Designing a nanobody against ribosomal protein bL21

The target is large ribosomal subunit protein bL21 from Bacillota, possibly a single domain of it: MYAVIVTGGKQFKVSEGDELEVEKLDAQVGDKVEIQYILKVDGEGMSTQTGVVTAEVLEHGKGDKIVVFKYKAKKNERRKNGHRQPFTRIRITSIA

The starting binder is a nanobody (VHH): QVQLVESGGGSVQAGGSLRLSCAASGYTYSIDRMAWFRQAPGKGDERVAVIKRSDGSTNYADSVKGRFTISQDNAKNTVYLQMNSLKPEDTALYYCASLRLIEDYVYKLNWGQGTQVTVSS

The predicted pose of the binder on its target:
Amino acid sequence: MYAVIVTGGKQFKVSEGDELEVEKLDAQVGDKVEIQYILKVDGEGMSTQTGVVTAEVLEHGKGDKIVVFKYKAKKNERRKNGHRQPFTRIRITSIA
Amino acid sequence: QVQLVESGGGSVQAGGSLRLSCAASGYTYSIDRMAWFRQAPGKGDERVAVIKRSDGSTNYADSVKGRFTISQDNAKNTVYLQMNSLKPEDTALYYCASLRLIEDYVYKLNWGQGTQVTVSS
Repeated sequence: MYAVIVTGGKQFKVSEGDELEVEKLDAQVGDKVEIQYILKVDGEGMSTQTGVVTAEVLEHGKGDKIVVFKYKAKKNERRKNGHRQPFTRIRITSIA
Repeated sequence: QVQLVESGGGSVQAGGSLRLSCAASGYTYSIDRMAWFRQAPGKGDERVAVIKRSDGSTNYADSVKGRFTISQDNAKNTVYLQMNSLKPEDTALYYCASLRLIEDYVYKLNWGQGTQVTVSS
């Protein structure tokens, strides 16, 4: 059994007990959140009724930063670019 | 901040009824929905009923449909859970939660400490 949720403009296929990183949520570590799913699939098929996934906020962080140096002209050109996307790690505790 | 205080729990024999109340205070304007959850010994949380504050629409867990009714008095910032035809399997810590929308389709829960309901045979 799984559900498909949308948060931060992305879809996630989730089951109970899954941990995943989503776009940062306005919540504190230890908070519970509800996320409406767009569909649920189980042994009986797809559900179109309104339903929710419950999750616990585990941590907030930023994604890995990749630093690349390039040298150009007659000497090395250096380019440094770091983009770190804030994220929230959640654990799915139930699908209803 | 929203503070939630539950009341009305207690012991009752199977077939009996109880009415739970949950009073909300603080930043109640941030509340989009109110819900009742329960946690039975050794089990996870179950959302038994939810009510949308703006229009009063409701949804219930299958395990309680036809027996439990959620209602609201928005002037008092209070929600109720009328529990009828109680069964021993309804024994649980019942707690209310306020749900604040934090992004499309995602709600942050805030909940009270709960009130114990015990149903004996």

The site comprises target strand residues V6, T7, D31 to Q36 and V52, plus loop residues G8 and K24 to A27. The binder's CDR3 lies alongside the strand from target K32 to Q36, pairing with it through backbone hydrogen bonds, while framework residues add salt bridges and packing. Numbering is sequential along each chain and follows no antibody scheme.

All structures and binding effects here are computed predictions, not measurements. Each step mutates the current lead, the best design so far, and is compared with it.

Problem 1. After V106A and L109F, how well does the nanobody bind?

Solution. Probably far less well, so neither mutation stays. In CDR3, V106 packs against target I35, while L109 rests on target K32, V33 and E34 and pairs with the K32 backbone. The variant has no reliable pose. Alanine may leave a gap, or phenylalanine may crowd the strand.

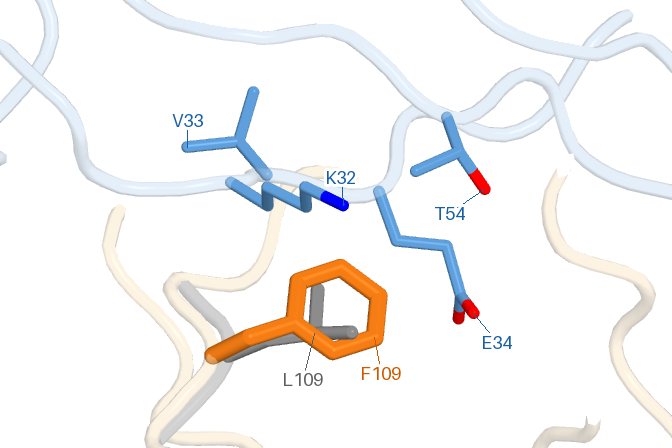
L109F near target K32, V33, E34 and T54, with the old side chain gray, the new one orange and target residues blue. In every panel, a dashed line is a polar contact in that particular model; the text goes by what most predictions agree on, which may be fewer bonds.

Problem 2. What do Y105L and L109Y do to affinity?

Solution. They are predicted to reduce it sharply and are dropped. Binder Y105, in CDR3, lies against target Q36 and pairs with its backbone, but the variant cannot be placed with confidence. A ring at binder 109 is again suspect, though losing the tyrosine at 105 could also matter.

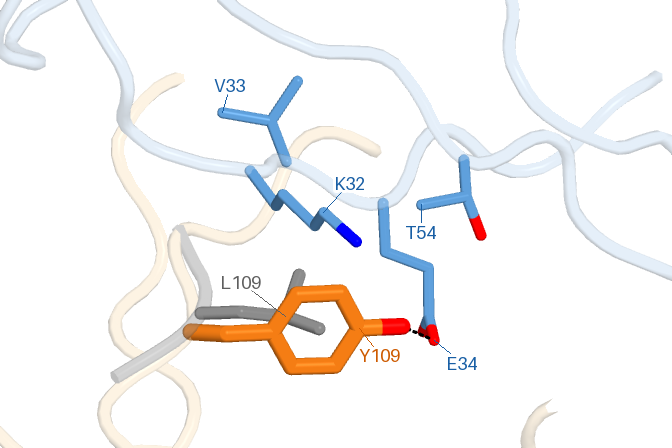
L109Y beside target K32, V33, E34 and T54.

Problem 3. Do Y105R and L109R weaken or strengthen binding?

Solution. Neither; predicted binding is steady and the lead stands. Both arginines keep the backbone bonds, and binder R105 still packs on target Q36. Binder R109 gains a salt bridge to target E34, but packs only against target K32, whose charge it shares. Gains and losses may cancel.

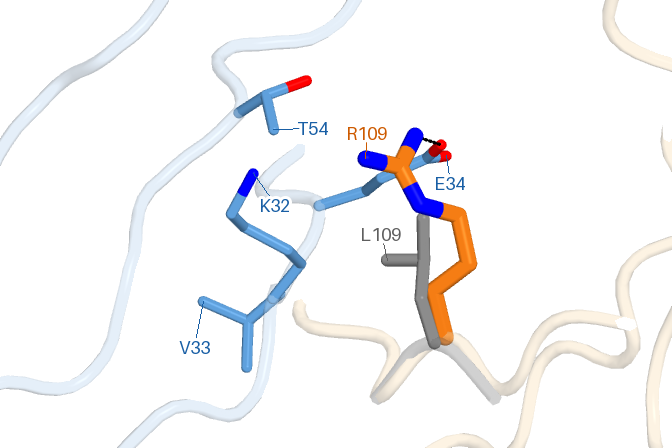
L109R with target K32, V33, E34 and T54.

Problem 4. Might the R33D, L99N variant be expected to bind more poorly?

Solution. Yes, much more poorly, and it is set aside. Binder R33 in CDR1 only grazes target Q36, as L99 in CDR3 does target E34, yet no dependable pose remains. These light contacts explain little. Aspartate might be repelled by target E34, or polar asparagine might unsettle CDR3.

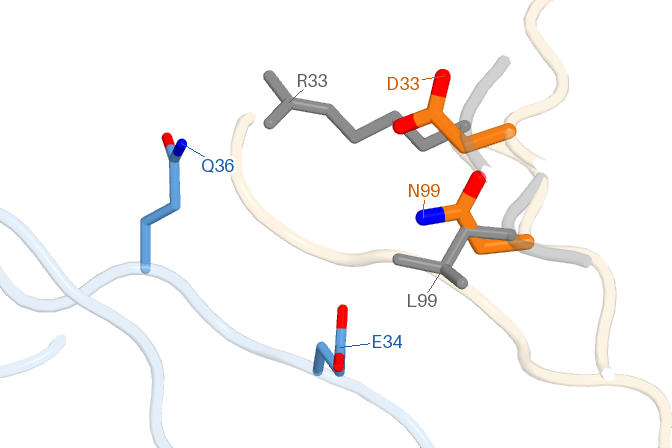
R33D and L99N near target E34 and Q36.

Problem 5. After D32A and R33K, how well does the nanobody bind?

Solution. Probably better, and this becomes the current lead. Binder position 32, in CDR1, has no lasting target contact before or after, and binder K33 gives up the arginine's faint touch on target Q36. The contacts do not explain the gain, and neither mutation can be credited alone.

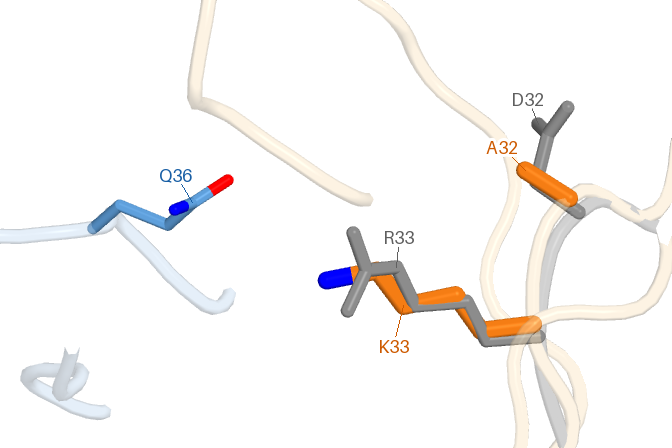
D32A and R33K, shown with target Q36.

Problem 6. What do I102R and V106F do to affinity?

Solution. They greatly reduce predicted affinity and are discarded. Binder I102, in CDR3, packs on target loop residues L25 and D26, and V106 on target I35. With both compact hydrophobic side chains enlarged, the model finds no convincing pose. Either replacement may be too bulky.

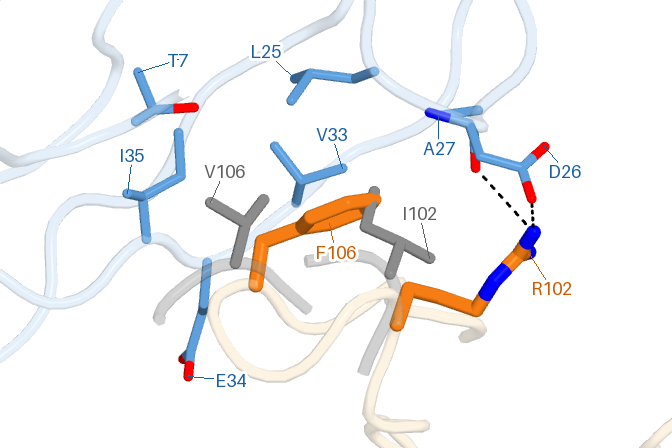
I102R and V106F among target T7, L25 to A27 and V33 to I35.

Problem 7. Do K33R and Y107E weaken or strengthen binding?

Solution. They weaken it greatly in the prediction, so the lead holds. Binder K33 has no regular contact here, while Y107 in CDR3 pairs with the backbone of target E34. The variant's placement is uncertain. As K33R merely restores the starting residue, the likelier cause is a new negative charge beside target E34.

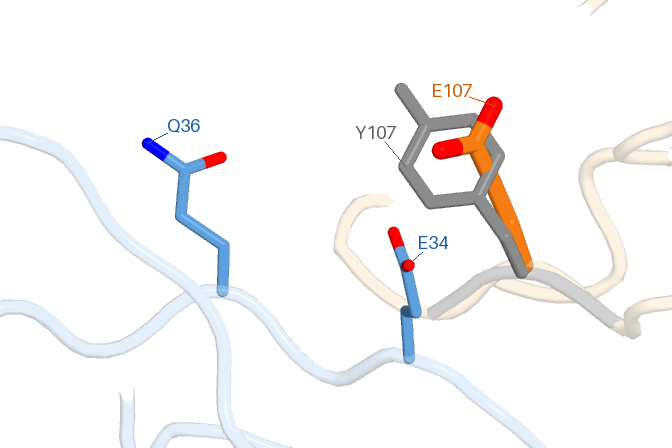
Y107E next to target E34 and Q36.

Problem 8. Might the Y105H, L109D variant be expected to bind more poorly?

Solution. Yes, far poorer binding is expected, and both mutations are dropped. These positions pair with target Q36 and K32 in the lead, but the variant gives no trustworthy pose. Aspartate plausibly sacrifices leucine's greasy packing and clashes in charge with target E34, although histidine's share is unknown.

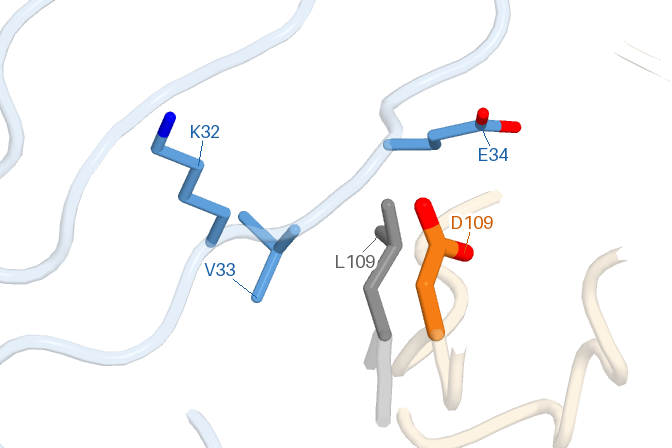
L109D facing target K32, V33 and E34.

Problem 9. After V106Y, how well does the nanobody bind?

Solution. Probably much less well, so valine stays. Binder V106 packs on target I35, whereas tyrosine leaves no credible pose. This single mutation is enough to cause the drop, suggesting a snug space that cannot take a ring. That would fit the V106F variant too.

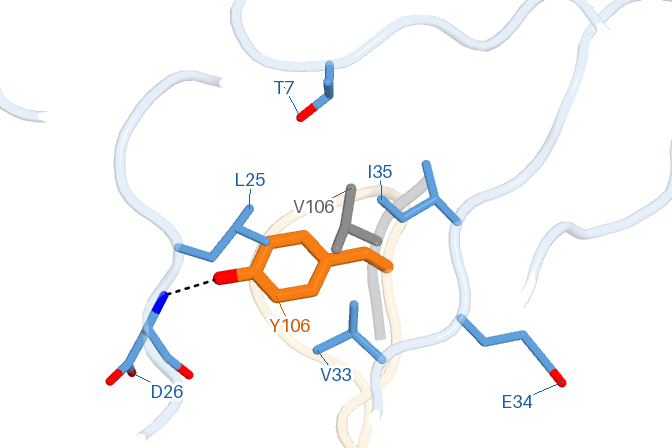
V106Y amid target T7, L25, D26 and V33 to I35.

Problem 10. What does E103K do to affinity?

Solution. It leaves predicted affinity about level and is not adopted. Binder E103, in CDR3, hydrogen bonds to target T7 and the G8 backbone and packs on target L25. Lysine keeps that packing but turns to target E23 for a salt bridge and to the K24 backbone for a hydrogen bond. Either charge apparently finds partners.

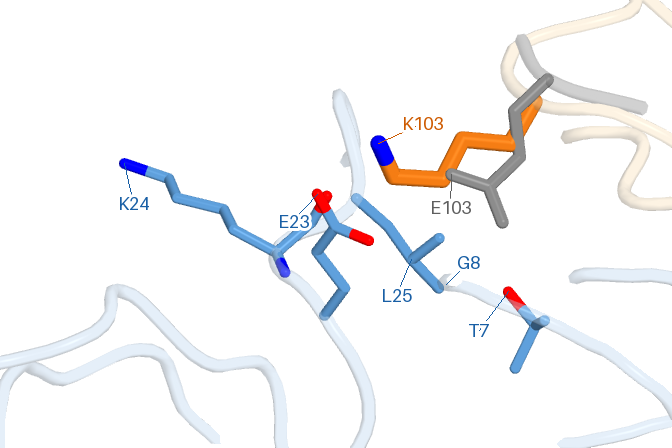
E103K with target T7, G8, E23, K24 and L25.

Problem 11. Do Y105R and K108E weaken or strengthen binding?

Solution. They are computed to weaken it severely and are left behind. Binder Y105 sits on target Q36, while K108 in CDR3 packs on target A27 and D31 and forms a salt bridge with D31. No firm pose survives. Y105R was tolerated in step 3, so suspicion falls on K108E, which would turn attraction into repulsion.

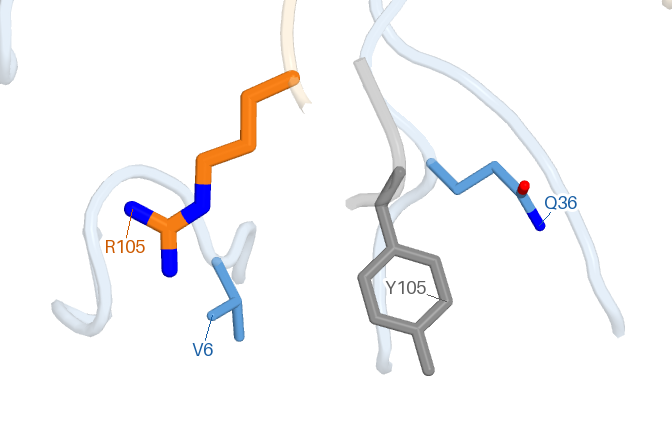
Y105R near target V6 and Q36, with the variant laid onto the earlier design's pose.

Problem 12. Might the L109I variant be expected to bind more poorly?

Solution. No; it should bind better, and it becomes the current lead. Isoleucine keeps leucine's backbone bond to target K32 and its packing on target K32, V33 and E34. Unchanged contacts cannot explain the gain, but isoleucine branches close to the backbone and favors strand geometry, which may steady the pairing.

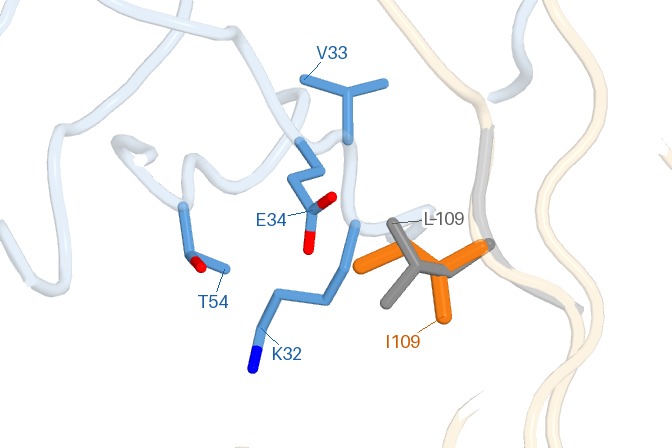
L109I against target K32, V33, E34 and T54.

Problem 13. After I102R and Y107F, how well does the nanobody bind?

Solution. Probably far less well, and the lead is unchanged. Binder I102 now packs on target D26, and Y107 pairs with the target E34 backbone. The variant has no reliable pose. Phenylalanine removes only a hydroxyl, so I102R, shared with step 6, is the stronger suspect, though it is never tested alone.

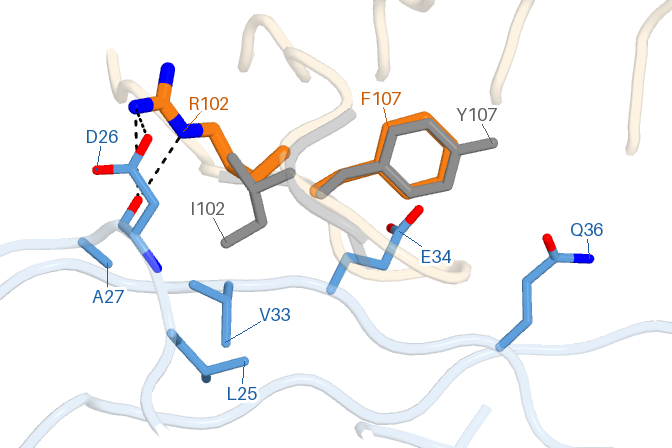
I102R and Y107F near target L25 to A27, V33, E34 and Q36.

Problem 14. What does Y107D do to affinity?

Solution. It cuts predicted affinity steeply, so tyrosine stays. Aspartate retains the backbone bond to target E34 but sits close to its negative side chain. The binder framework also loses D45's salt bridge to target K32, R47's packing on target V52 and W111's packing on target K32. Repulsion may shift the whole binder, consistent with the Y107E variant.

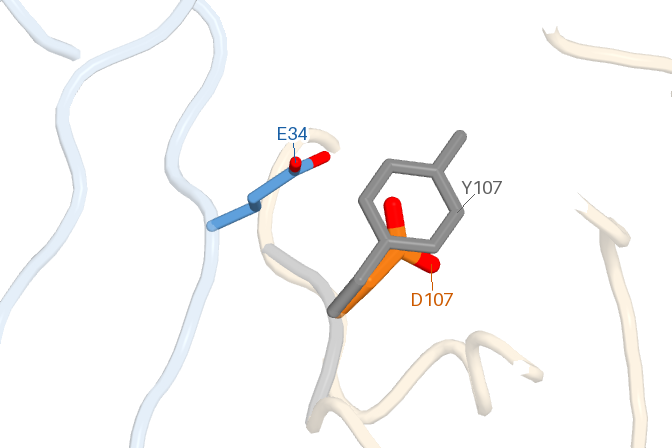
Y107D beside target E34.

Problem 15. Do R100K and Y105H weaken or strengthen binding?

Solution. Neither; modelled binding is similar and the lead stands. In CDR3, K100 loses arginine's salt bridge to target D26, and K108 also loses its bridge to target D31. Binder H105 keeps the packing and backbone bond with target Q36 and adds a hydrogen bond to it, perhaps compensating. Its tolerance here points toward L109D as the trouble in step 8.

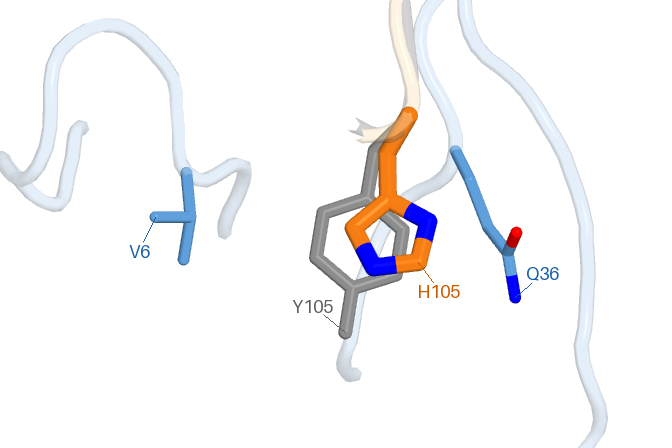
Y105H with target V6 and Q36.

Problem 16. Might the L101Q, D104P variant be expected to bind more poorly?

Solution. No; better binding is expected, and this becomes the current lead. Binder position 101, in CDR3, has no consistent target contact either way. Binder D104 brushes target V6, whereas P104 brushes target Q36, and neighboring Y105 gains packing on target V6. Proline may stiffen the loop helpfully, but the two mutations cannot be separated.

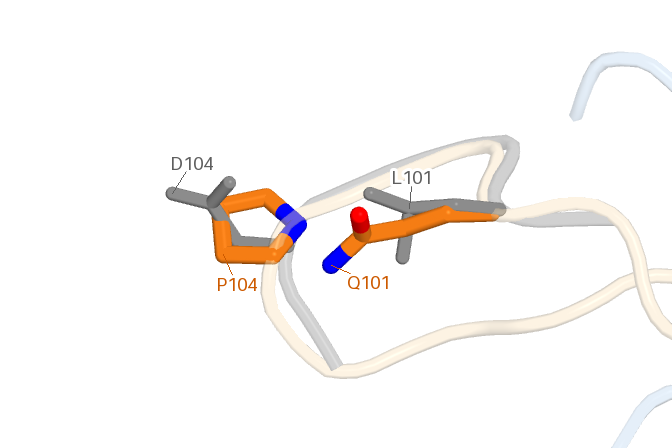
L101Q and D104P, with no target residue close enough to be drawn.

Problem 17. After K33Y and Y105S, how well does the nanobody bind?

Solution. Probably much less well, so both are dropped. In this lead, binder K33 forms a salt bridge with target E34; tyrosine only skims target Q36. Binder S105 keeps the backbone bond to target Q36 but no longer packs on it or on target V6, and binder E103 loses packing on target T7. Lost charge and lost bulk may both contribute.

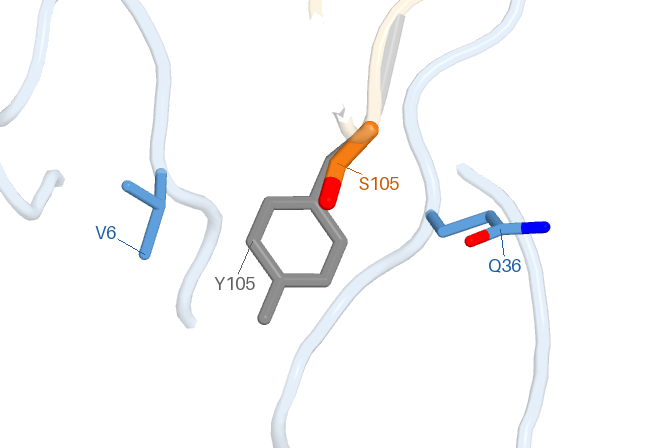
Y105S near target V6 and Q36.

Problem 18. What do Y105V and Y107K do to affinity?

Solution. They are predicted to reduce it heavily, and the lead stays. These binder tyrosines pair with the backbones of target Q36 and E34, and the variant cannot be confidently placed. Valine may be too short to cover target V6 and Q36. Lysine should suit E34's charge, so the ring at binder 107 may matter in itself.

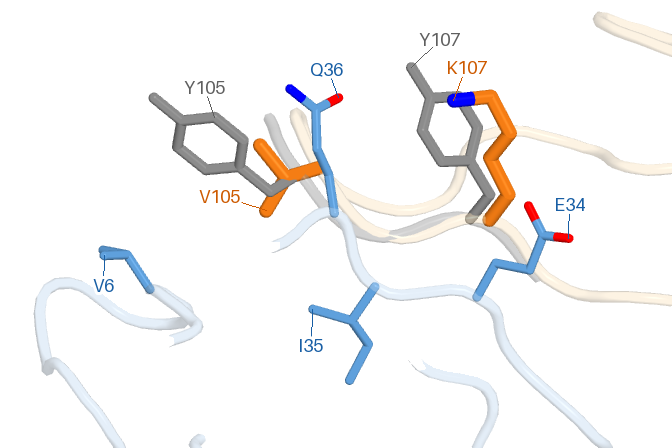
Y105V and Y107K along target V6, E34, I35 and Q36.

The best design overall comes from step 16 and carries D32A, R33K, L101Q, D104P and L109I. It is predicted to bind far better than the starting nanobody, with moderate confidence in the modelled interface.

Its sequence is: QVQLVESGGGSVQAGGSLRLSCAASGYTYSIAKMAWFRQAPGKGDERVAVIKRSDGSTNYADSVKGRFTISQDNAKNTVYLQMNSLKPEDTALYYCASLRQIEPYVYKINWGQGTQVTVSS

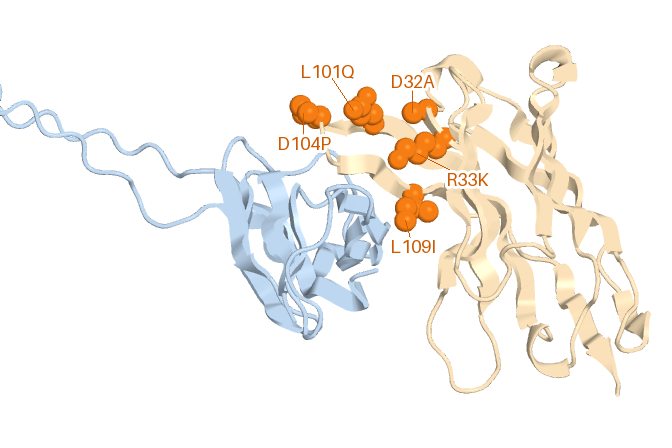
The final complex, with the target pale blue, the binder pale orange and side chains that differ from the start as orange spheres.

The predictions favor a CDR3 that pairs as a strand, with binder 105, 107 and 109 bonding to the backbones of target Q36, E34 and K32. Position 105 seems to want a long or ring-shaped side chain: tyrosine, with histidine and arginine tolerated in some combinations. Keep valine at 106 against target V33 and I35, tyrosine at 107, isoleucine at 109, and isoleucine at 102 against target L25 and D26.

Around this core, the favored design matches charges: binder K33 and R47 to target E34, D45 to target K32, K108 to target D31, and R100 to target D26, though that last bridge appears dispensable. Binder 103 accepts glutamate or lysine. A32, Q101 and P104 arrive in favorable pairs despite little direct contact.

The clearest things to avoid are a large ring at binder 106 and an acid at 107. Paired mutations also warn, less certainly, against aromatics at 109, acids at 33, 108 or 109, arginine at 102, and small side chains at 105.